# Mutations in a minibinder against a bacterial toxin

The target is the bacterial cytotoxic translational repressor of a toxin-antitoxin stability system.

Target sequence: MSQGNPPYAVVLTRAAARGLSKLPKKDLERILAKAQGLEDNPRPRGVEKLTDRGERYRIRSGDYRIVYLIDDEERLVEIETIGNRRDVYRE

Starting binder: MRRSELSRGNPTLEVKRQFYIAFHRLSPEEQERVGRELLRAAGISEERVEREIAEGRKYGLAAVLFILMSSRPEEEERRLFERALARAREILQ

Here is the predicted structure of the unmutated complex.
């Protein structure tokens, strides 16, 4: 059994990490599980590619949105923002 | 073209990326050892260190470390992860 490519590094920006620190624990747990899964599959089922935004993607966890960037050359997933859908739309 | 700019030029993010890669090659016990060392270097009390390691078992230790270090000045966060990365690489040798 051979491995083709190494998994993606999933890194939180400072802004995303601070946003996570404010969440209720049950929401935090769900969001982190989804983020951790991106290391093996950065484009999971249900992901939305943000059109005309390069390699940016969005996944949902309940009322929260996780916005991240994929850099396939560097095999990096950068979690850029996490927010409630109300807060994200309100600037 | 914008891809390359986003992937480079952020030294704190680059260190955290390299840390993540090395860290996940460690055994669970080695991961917790490095995590404790990082938290101690950040000045977190021993009682809280153990609680945060336990949270890491539930939610992913690397993510818990990223969250905890984000409250610090960026240069301090970078230095802490540089130290943790060096430690992880030492163990992997």
């Amino acid at each position: 059994m051979s491995q083709g490519n190494p998994p993606y590094a999933v890194v939180l920006t400072r802004a995303a990490a601070r946003g996570l620190s404010k969440l209720p624990k049950k929401d935090l747990e769900r969001i982190l599980a989804k983020a951790q899964g991106l290391e093996d599959n950065p484009r999971p089922r249900g992901v939305e590619k943000l059109t005309d935004r390069g390699e940016r993607y969005r996944i949902r966890s309940g009322d929260y949105r996780i916005v991240y960037l994929i850099d396939d050359e560097e095999r990096l997933v950068e979690i850029e923002t996490i927010g409630n859908r109300r807060d994200v739309y309100r600037e | 073209m914008r891809r390359s700019e986003l992937s480079r030029g952020n030294p704190t993010l680059e260190v955290k990326r390299q840390f993540y890669i090395a860290f996940h090659r460690l055994s669970p016990e080695e991961q917790e050892r490095v995590g404790r060392e990082l938290l101690r270097a950040a000045g977190i009390s021993e009682e809280r260190v153990e609680r945060e390691i336990a949270e890491g078992r539930k939610y992913g230790l690397a993510a818990v470390l990223f969250i905890l270090m984000s409250s610090r000045p960026e240069e301090e966060e970078r230095r802490l992860f540089e130290r943790a990365l060096a430690r992880a690489r030492e163990i992997l040798q």

All structures and outcomes here are computational predictions of the binding interface, not measurements.

## Ser70 to Leu

Problem: Is the binder's Ser70 to Leu variant predicted to bind worse than the starting design?

Solution: Yes, far worse. Leucine, in helix 5, keeps the backbone hydrogen bond to target Arg14 and presses against target Arg14 and Ala17. However, binder Ile67 loses target Ala17, and binder Lys16 loses target Val11. The larger side chain may crowd the interface.

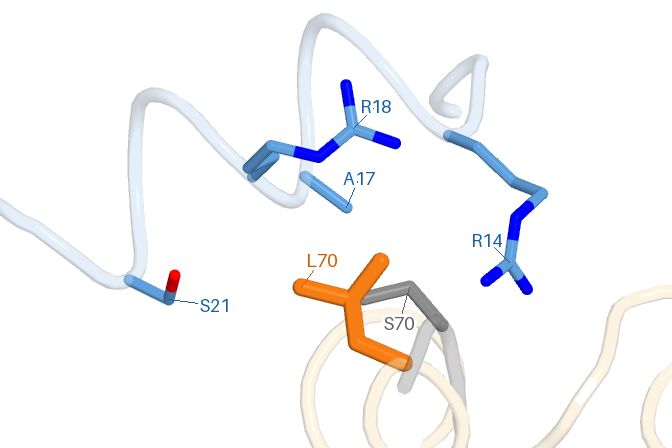
Ser70 to Leu near target Arg14, Ala17 and Arg18, with the old side chain gray, the new orange and target residues blue. The close-ups each come from a single predicted structure, whose polar contacts are dashed; the description keeps to bonds found in a majority of the models.

## Ser71 to Gln

Problem: Does Ser71 to Gln make this a better predicted binder?

Solution: Yes, it does, and this variant becomes the current lead. Serine in helix 5 only grazes target Arg18, while glutamine also brushes target Ser21. Binder Ser70 gains packing against target Ala17, although binder Arg17 loses its salt bridge to target Glu74. The benefit may come from a closer seating of helix 5.

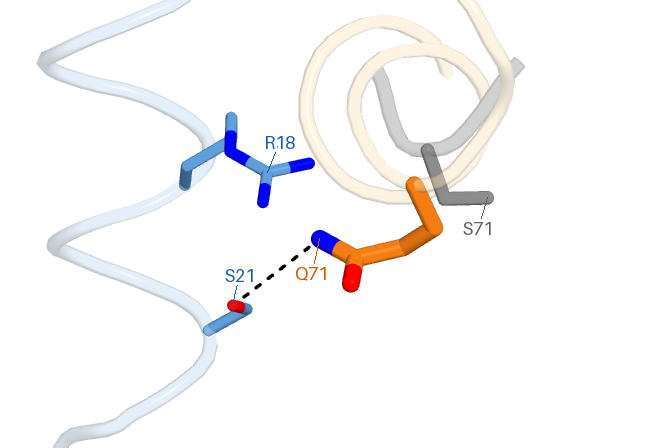
Ser71 to Gln beside target Arg18 and Ser21.

## Arg3 to Leu

Problem: Is Arg3 to Leu likely to strengthen binding?

Solution: No, it is predicted to be neutral. Arginine in helix 1 has no lasting target contact, whereas leucine meets target Leu69, Asp71 and Leu76. The added packing brings no clear gain, and the mutation is dropped.

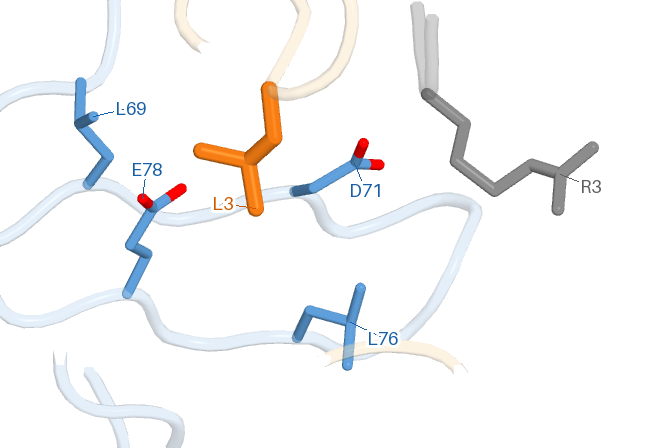
Arg3 to Leu near target Leu69, Asp71 and Leu76, with the old binder overlaid on the new pose.

## Leu6 to Phe

Problem: Is the Leu6 to Phe variant a predicted improvement over the current lead?

Solution: No, it's on par. Both side chains rest against target Leu69 from helix 1. The ring also reaches target Asp71, but a charged partner probably offers little hydrophobic reward. Leucine stays.

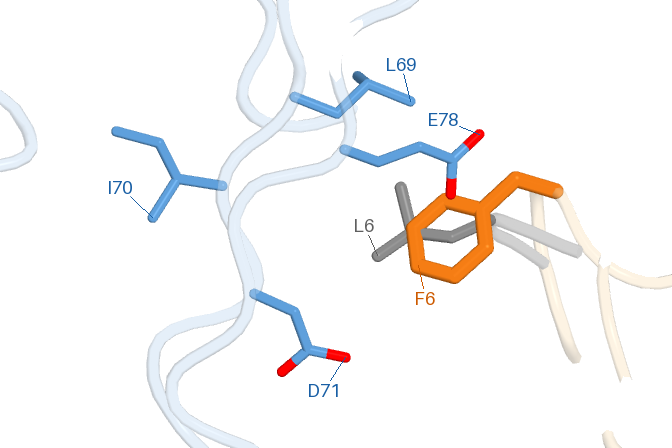
Leu6 to Phe beside target Leu69 and Asp71.

## Arg17 to Phe

Problem: How does Arg17 to Phe affect the modelled bound state?

Solution: It is predicted to be greatly destabilised. Arginine in helix 2 lies against target Leu76 and forms a salt bridge with target Glu78. The variant cannot be placed reliably on the target, so its contacts offer no explanation. A rigid ring may fit poorly here.

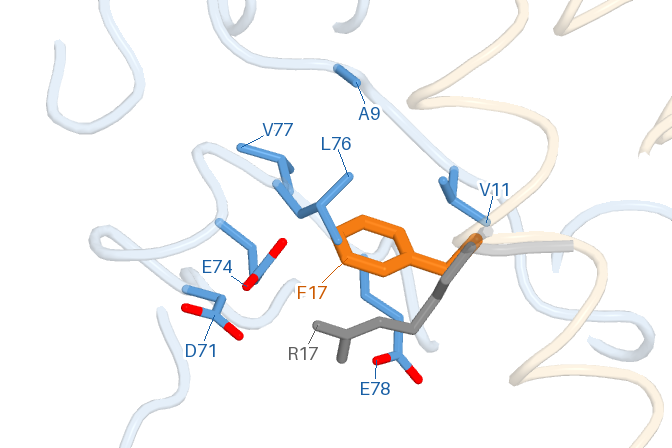
Arg17 to Phe, overlaid on the earlier pose, near target Glu74, Leu76 and Glu78.

## Lys16 to Tyr

Problem: Is the Lys16 to Tyr variant expected to bind worse than the current lead?

Solution: Yes, worse. Lysine in helix 2 lies along target Val11 and hydrogen-bonds to the backbone of target Leu12. Tyrosine only skims this strand, and binder Phe66 loses target Val11. Lysine's flexibility probably permits a reach that the ring cannot copy.

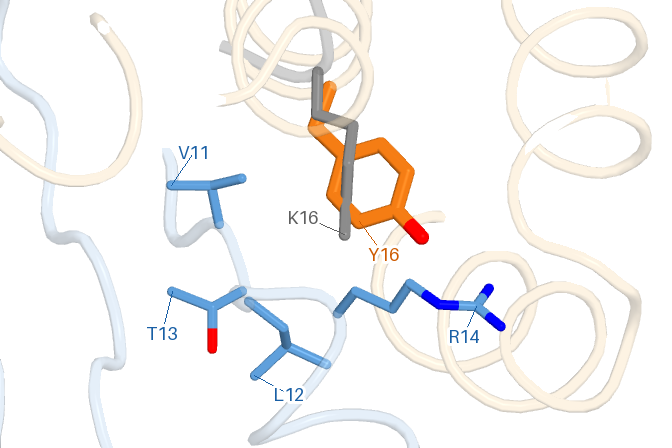
Lys16 to Tyr beside target Val11, Leu12 and Arg14.

## Glu77 to Tyr

Problem: Does Glu77 to Tyr make a better predicted binder?

Solution: No, a worse one. Glutamate in helix 6 forms a salt bridge with target Arg14, which tyrosine merely leans against. Binder Tyr59 also loses a hydrogen bond to target Glu29, while binder Arg17 regains target Glu74. Packing appears to be a poor substitute for the charge pair.

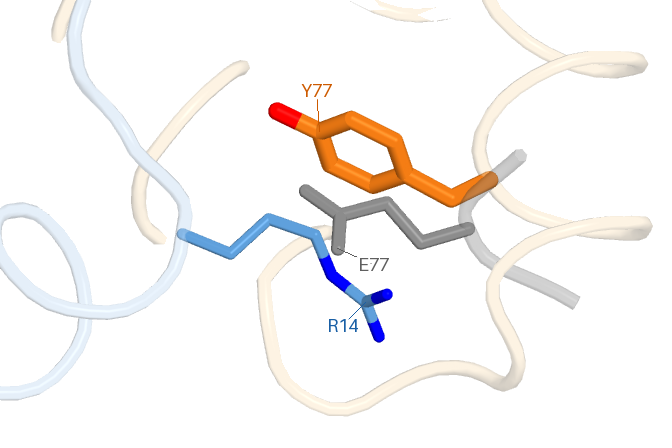
Glu77 to Tyr beside target Arg14.

## Ser70 to Asp

Problem: Is Ser70 to Asp likely to strengthen binding?

Solution: No, it is predicted to weaken it greatly. Aspartate forms salt bridges with target Arg14 and Arg18, but serine's backbone hydrogen bonds to both disappear. As with leucine, binder Ile67 loses target Ala17. This position seems to need a small residue, even when a larger one offers complementary charge.

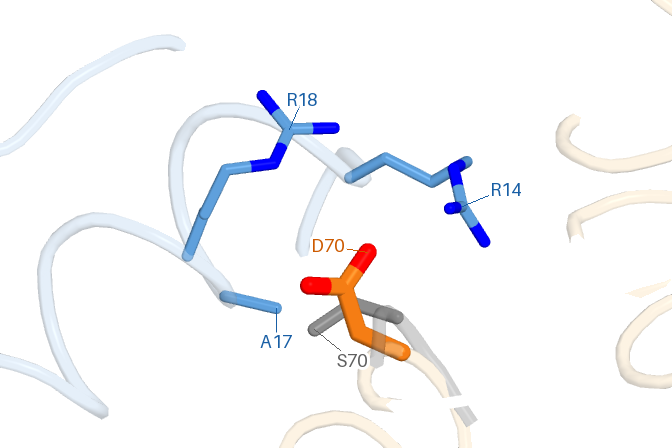
Ser70 to Asp among target Arg14, Ala17 and Arg18.

## Glu77 to Leu

Problem: Is the Glu77 to Leu variant a predicted improvement over the current lead?

Solution: No, it's a large step backward. Leucine cannot form the salt bridge to target Arg14, and no dependable bound arrangement emerges. Together with the tyrosine variant, this suggests that the negative charge matters.

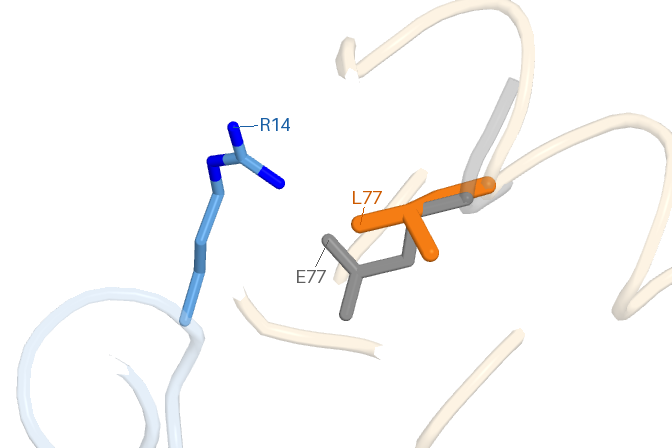
Glu77 to Leu, overlaid on the earlier pose, near target Arg14.

## Tyr59 to Gln

Problem: How would you characterise the impact of Tyr59 to Gln on the bound state?

Solution: Its predicted stability is essentially unaltered. Like tyrosine, glutamine in helix 4 hydrogen-bonds to target Glu29 and sits against target Glu29 and Leu32, so the ring seems dispensable. It adds a backbone hydrogen bond to target Gln36, and binder Ala63 meets target Leu32, without clear benefit. Tyrosine stays.

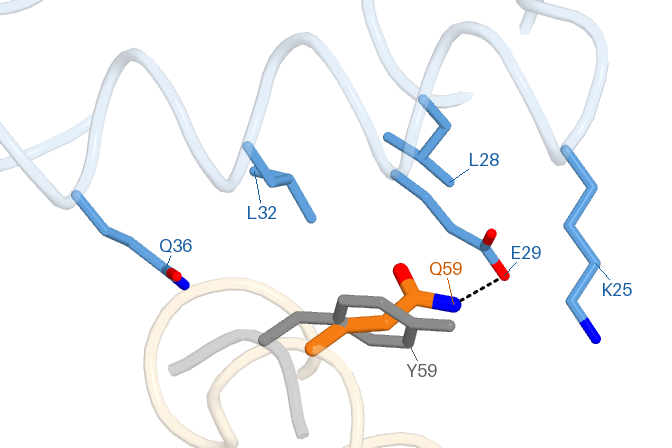
Tyr59 to Gln beside target Glu29, Leu32 and Gln36.

## Glu55 to Phe

Problem: Is the Glu55 to Phe variant predicted to bind worse than the current lead?

Solution: No, it's better, and Phe55 joins Gln71 in the current lead. This helix 4 position trades a salt bridge with target Lys25 for packing across target Lys25, Leu28, Glu29 and Leu32. Covering those leucines probably outweighs the charge pair, since water competes for surface charges.

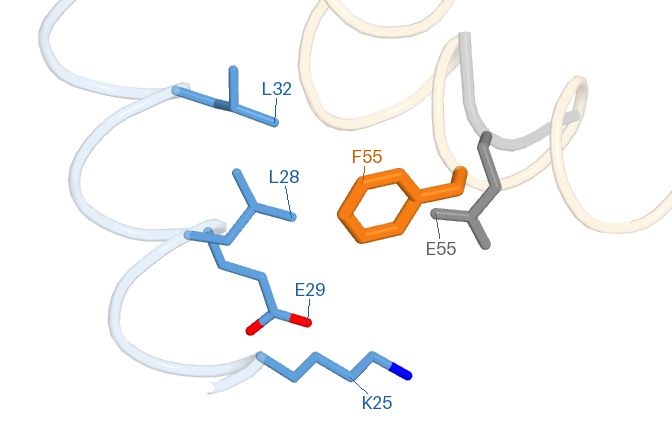
Glu55 to Phe beside target Lys25, Leu28, Glu29 and Leu32.

## Ile67 to Tyr

Problem: Does Ile67 to Tyr improve predicted binding?

Solution: No, it makes it far worse. Isoleucine in helix 5 nestles against target Ala17, Leu20 and Ser21. Tyrosine keeps the latter two and reaches target Leu28, but loses target Ala17. Its long, polar-tipped side chain may not suit this largely nonpolar site.

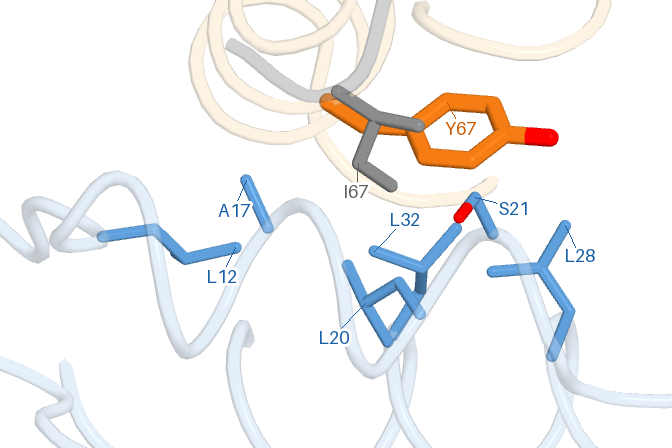
Ile67 to Tyr among target Ala17, Leu20, Ser21 and Leu28.

## Tyr59 to Asp

Problem: Is Tyr59 to Asp likely to strengthen binding?

Solution: No, it is expected to weaken it. Aspartate still touches target Glu29 and Leu32, but a close pair of negative charges replaces the hydrogen bond. Binder Leu6 also loses target Leu69. Since neutral glutamine is tolerated, repulsion is a plausible cause.

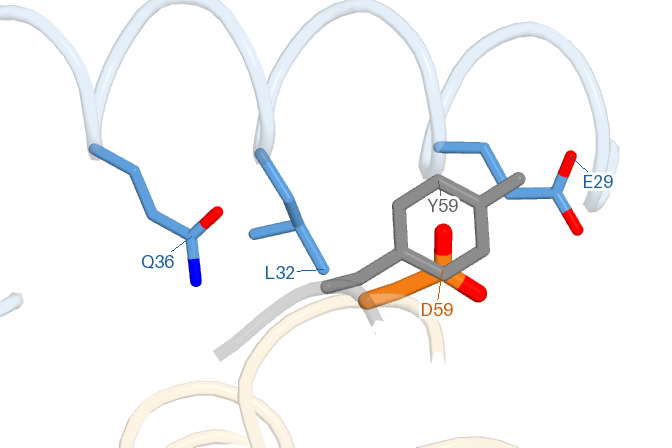
Tyr59 to Asp beside target Glu29, Leu32 and Gln36.

## Leu68 to Val

Problem: Is the Leu68 to Val variant a predicted improvement over the current lead?

Solution: No, it's on par. Neither residue at this helix 5 position keeps contact with the target, which probably explains the indifference. Leucine is retained.

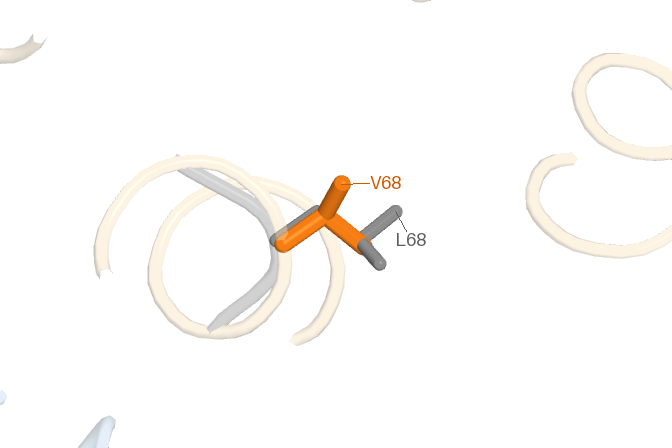
Leu68 to Val, with no target residue close enough to draw.

## Leu13 to Ile

Problem: What does Leu13 to Ile do to the bound state?

Solution: Its computed stability is about the same. Both isomers contact target Thr13 and Glu78 from helix 2. Isoleucine adds target Val11 while binder Leu6 loses target Leu69, changes that may offset each other. The mutation is not kept.

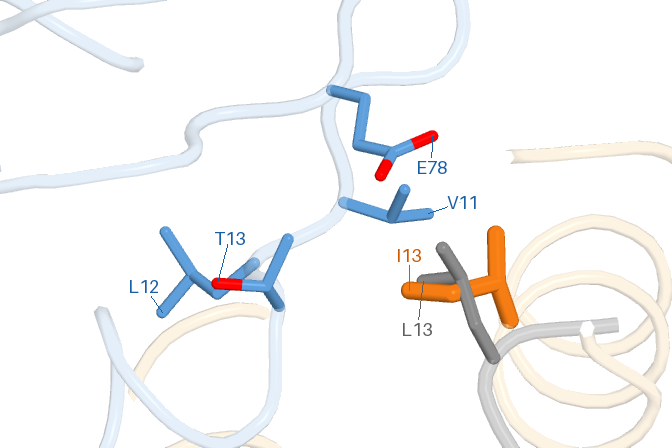
Leu13 to Ile beside target Val11, Thr13 and Glu78.

## Arg17 to Leu

Problem: Is the Arg17 to Leu variant expected to bind worse than the current lead?

Solution: No, they're comparable, and arginine stays. Leucine preserves the contact with target Leu76 and adds target Val11. Positive charge therefore seems optional, and phenylalanine's penalty more likely reflects its shape.

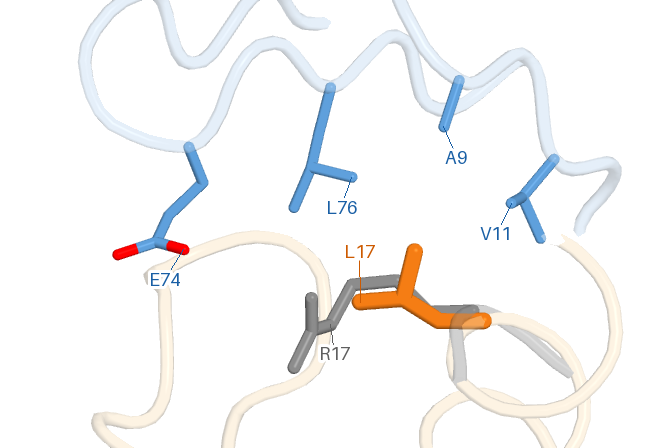
Arg17 to Leu beside target Val11 and Leu76.

## Tyr20 to Ala

Problem: Does Tyr20 to Ala make a better predicted binder?

Solution: Yes, it does, and the mutation is kept. Tyrosine in helix 2 touches target Ala9 and hydrogen-bonds to target Glu39, whereas alanine meets target Val11. Binder Ile21 now reaches target Glu74 and Leu76, and binder His24 hydrogen-bonds to the backbone of target Tyr8. Removing the ring may let the helix settle against the target's strands.

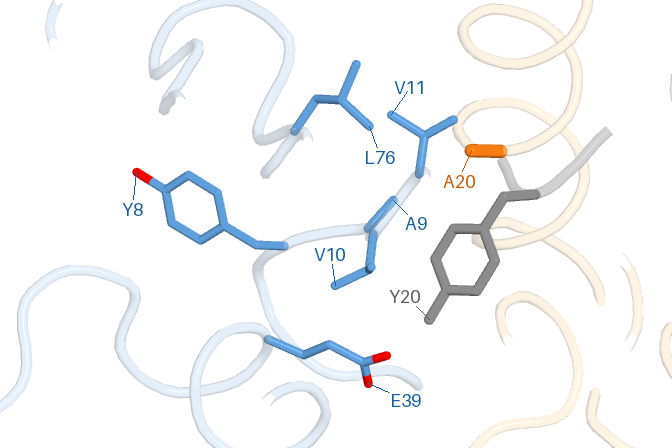
Tyr20 to Ala near target Tyr8, Ala9, Val11 and Glu39.

## What the target wants from a binder

The best design combines Ser71 to Gln, Glu55 to Phe and Tyr20 to Ala. It is predicted to bind far better than the start, with a confidently modelled interface.

Final binder: MRRSELSRGNPTLEVKRQFAIAFHRLSPEEQERVGRELLRAAGISEERVEREIAFGRKYGLAAVLFILMSQRPEEEERRLFERALARAREILQ

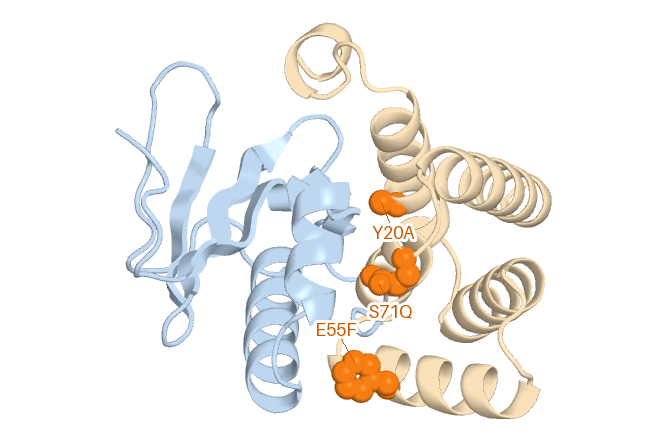
The final complex, with the target pale blue, the binder pale orange and the mutated side chains as orange spheres.

Around target Arg14 and Arg18, the predictions favor a small Ser70 and an acidic Glu77 on the binder. Nearby, they favor Ile67 against target Ala17 and Leu20, and Gln71, which hydrogen-bonds to target Ser21 in the final model. Target Leu28 and Leu32 suit a hydrophobic Phe55, while target Glu29 suits a neutral hydrogen-bond donor at binder position 59.

Along the target's strands, the predictions favor a small Ala20, a flexible Lys16, and arginine or leucine at position 17 of the binder. The mutations tried at binder positions 3, 6, 13 and 68 matter little. The predictions argue against enlarging binder position 70, removing the charge at 77, placing aspartate at 59, or introducing the aromatic rings tried at 16, 17 and 67.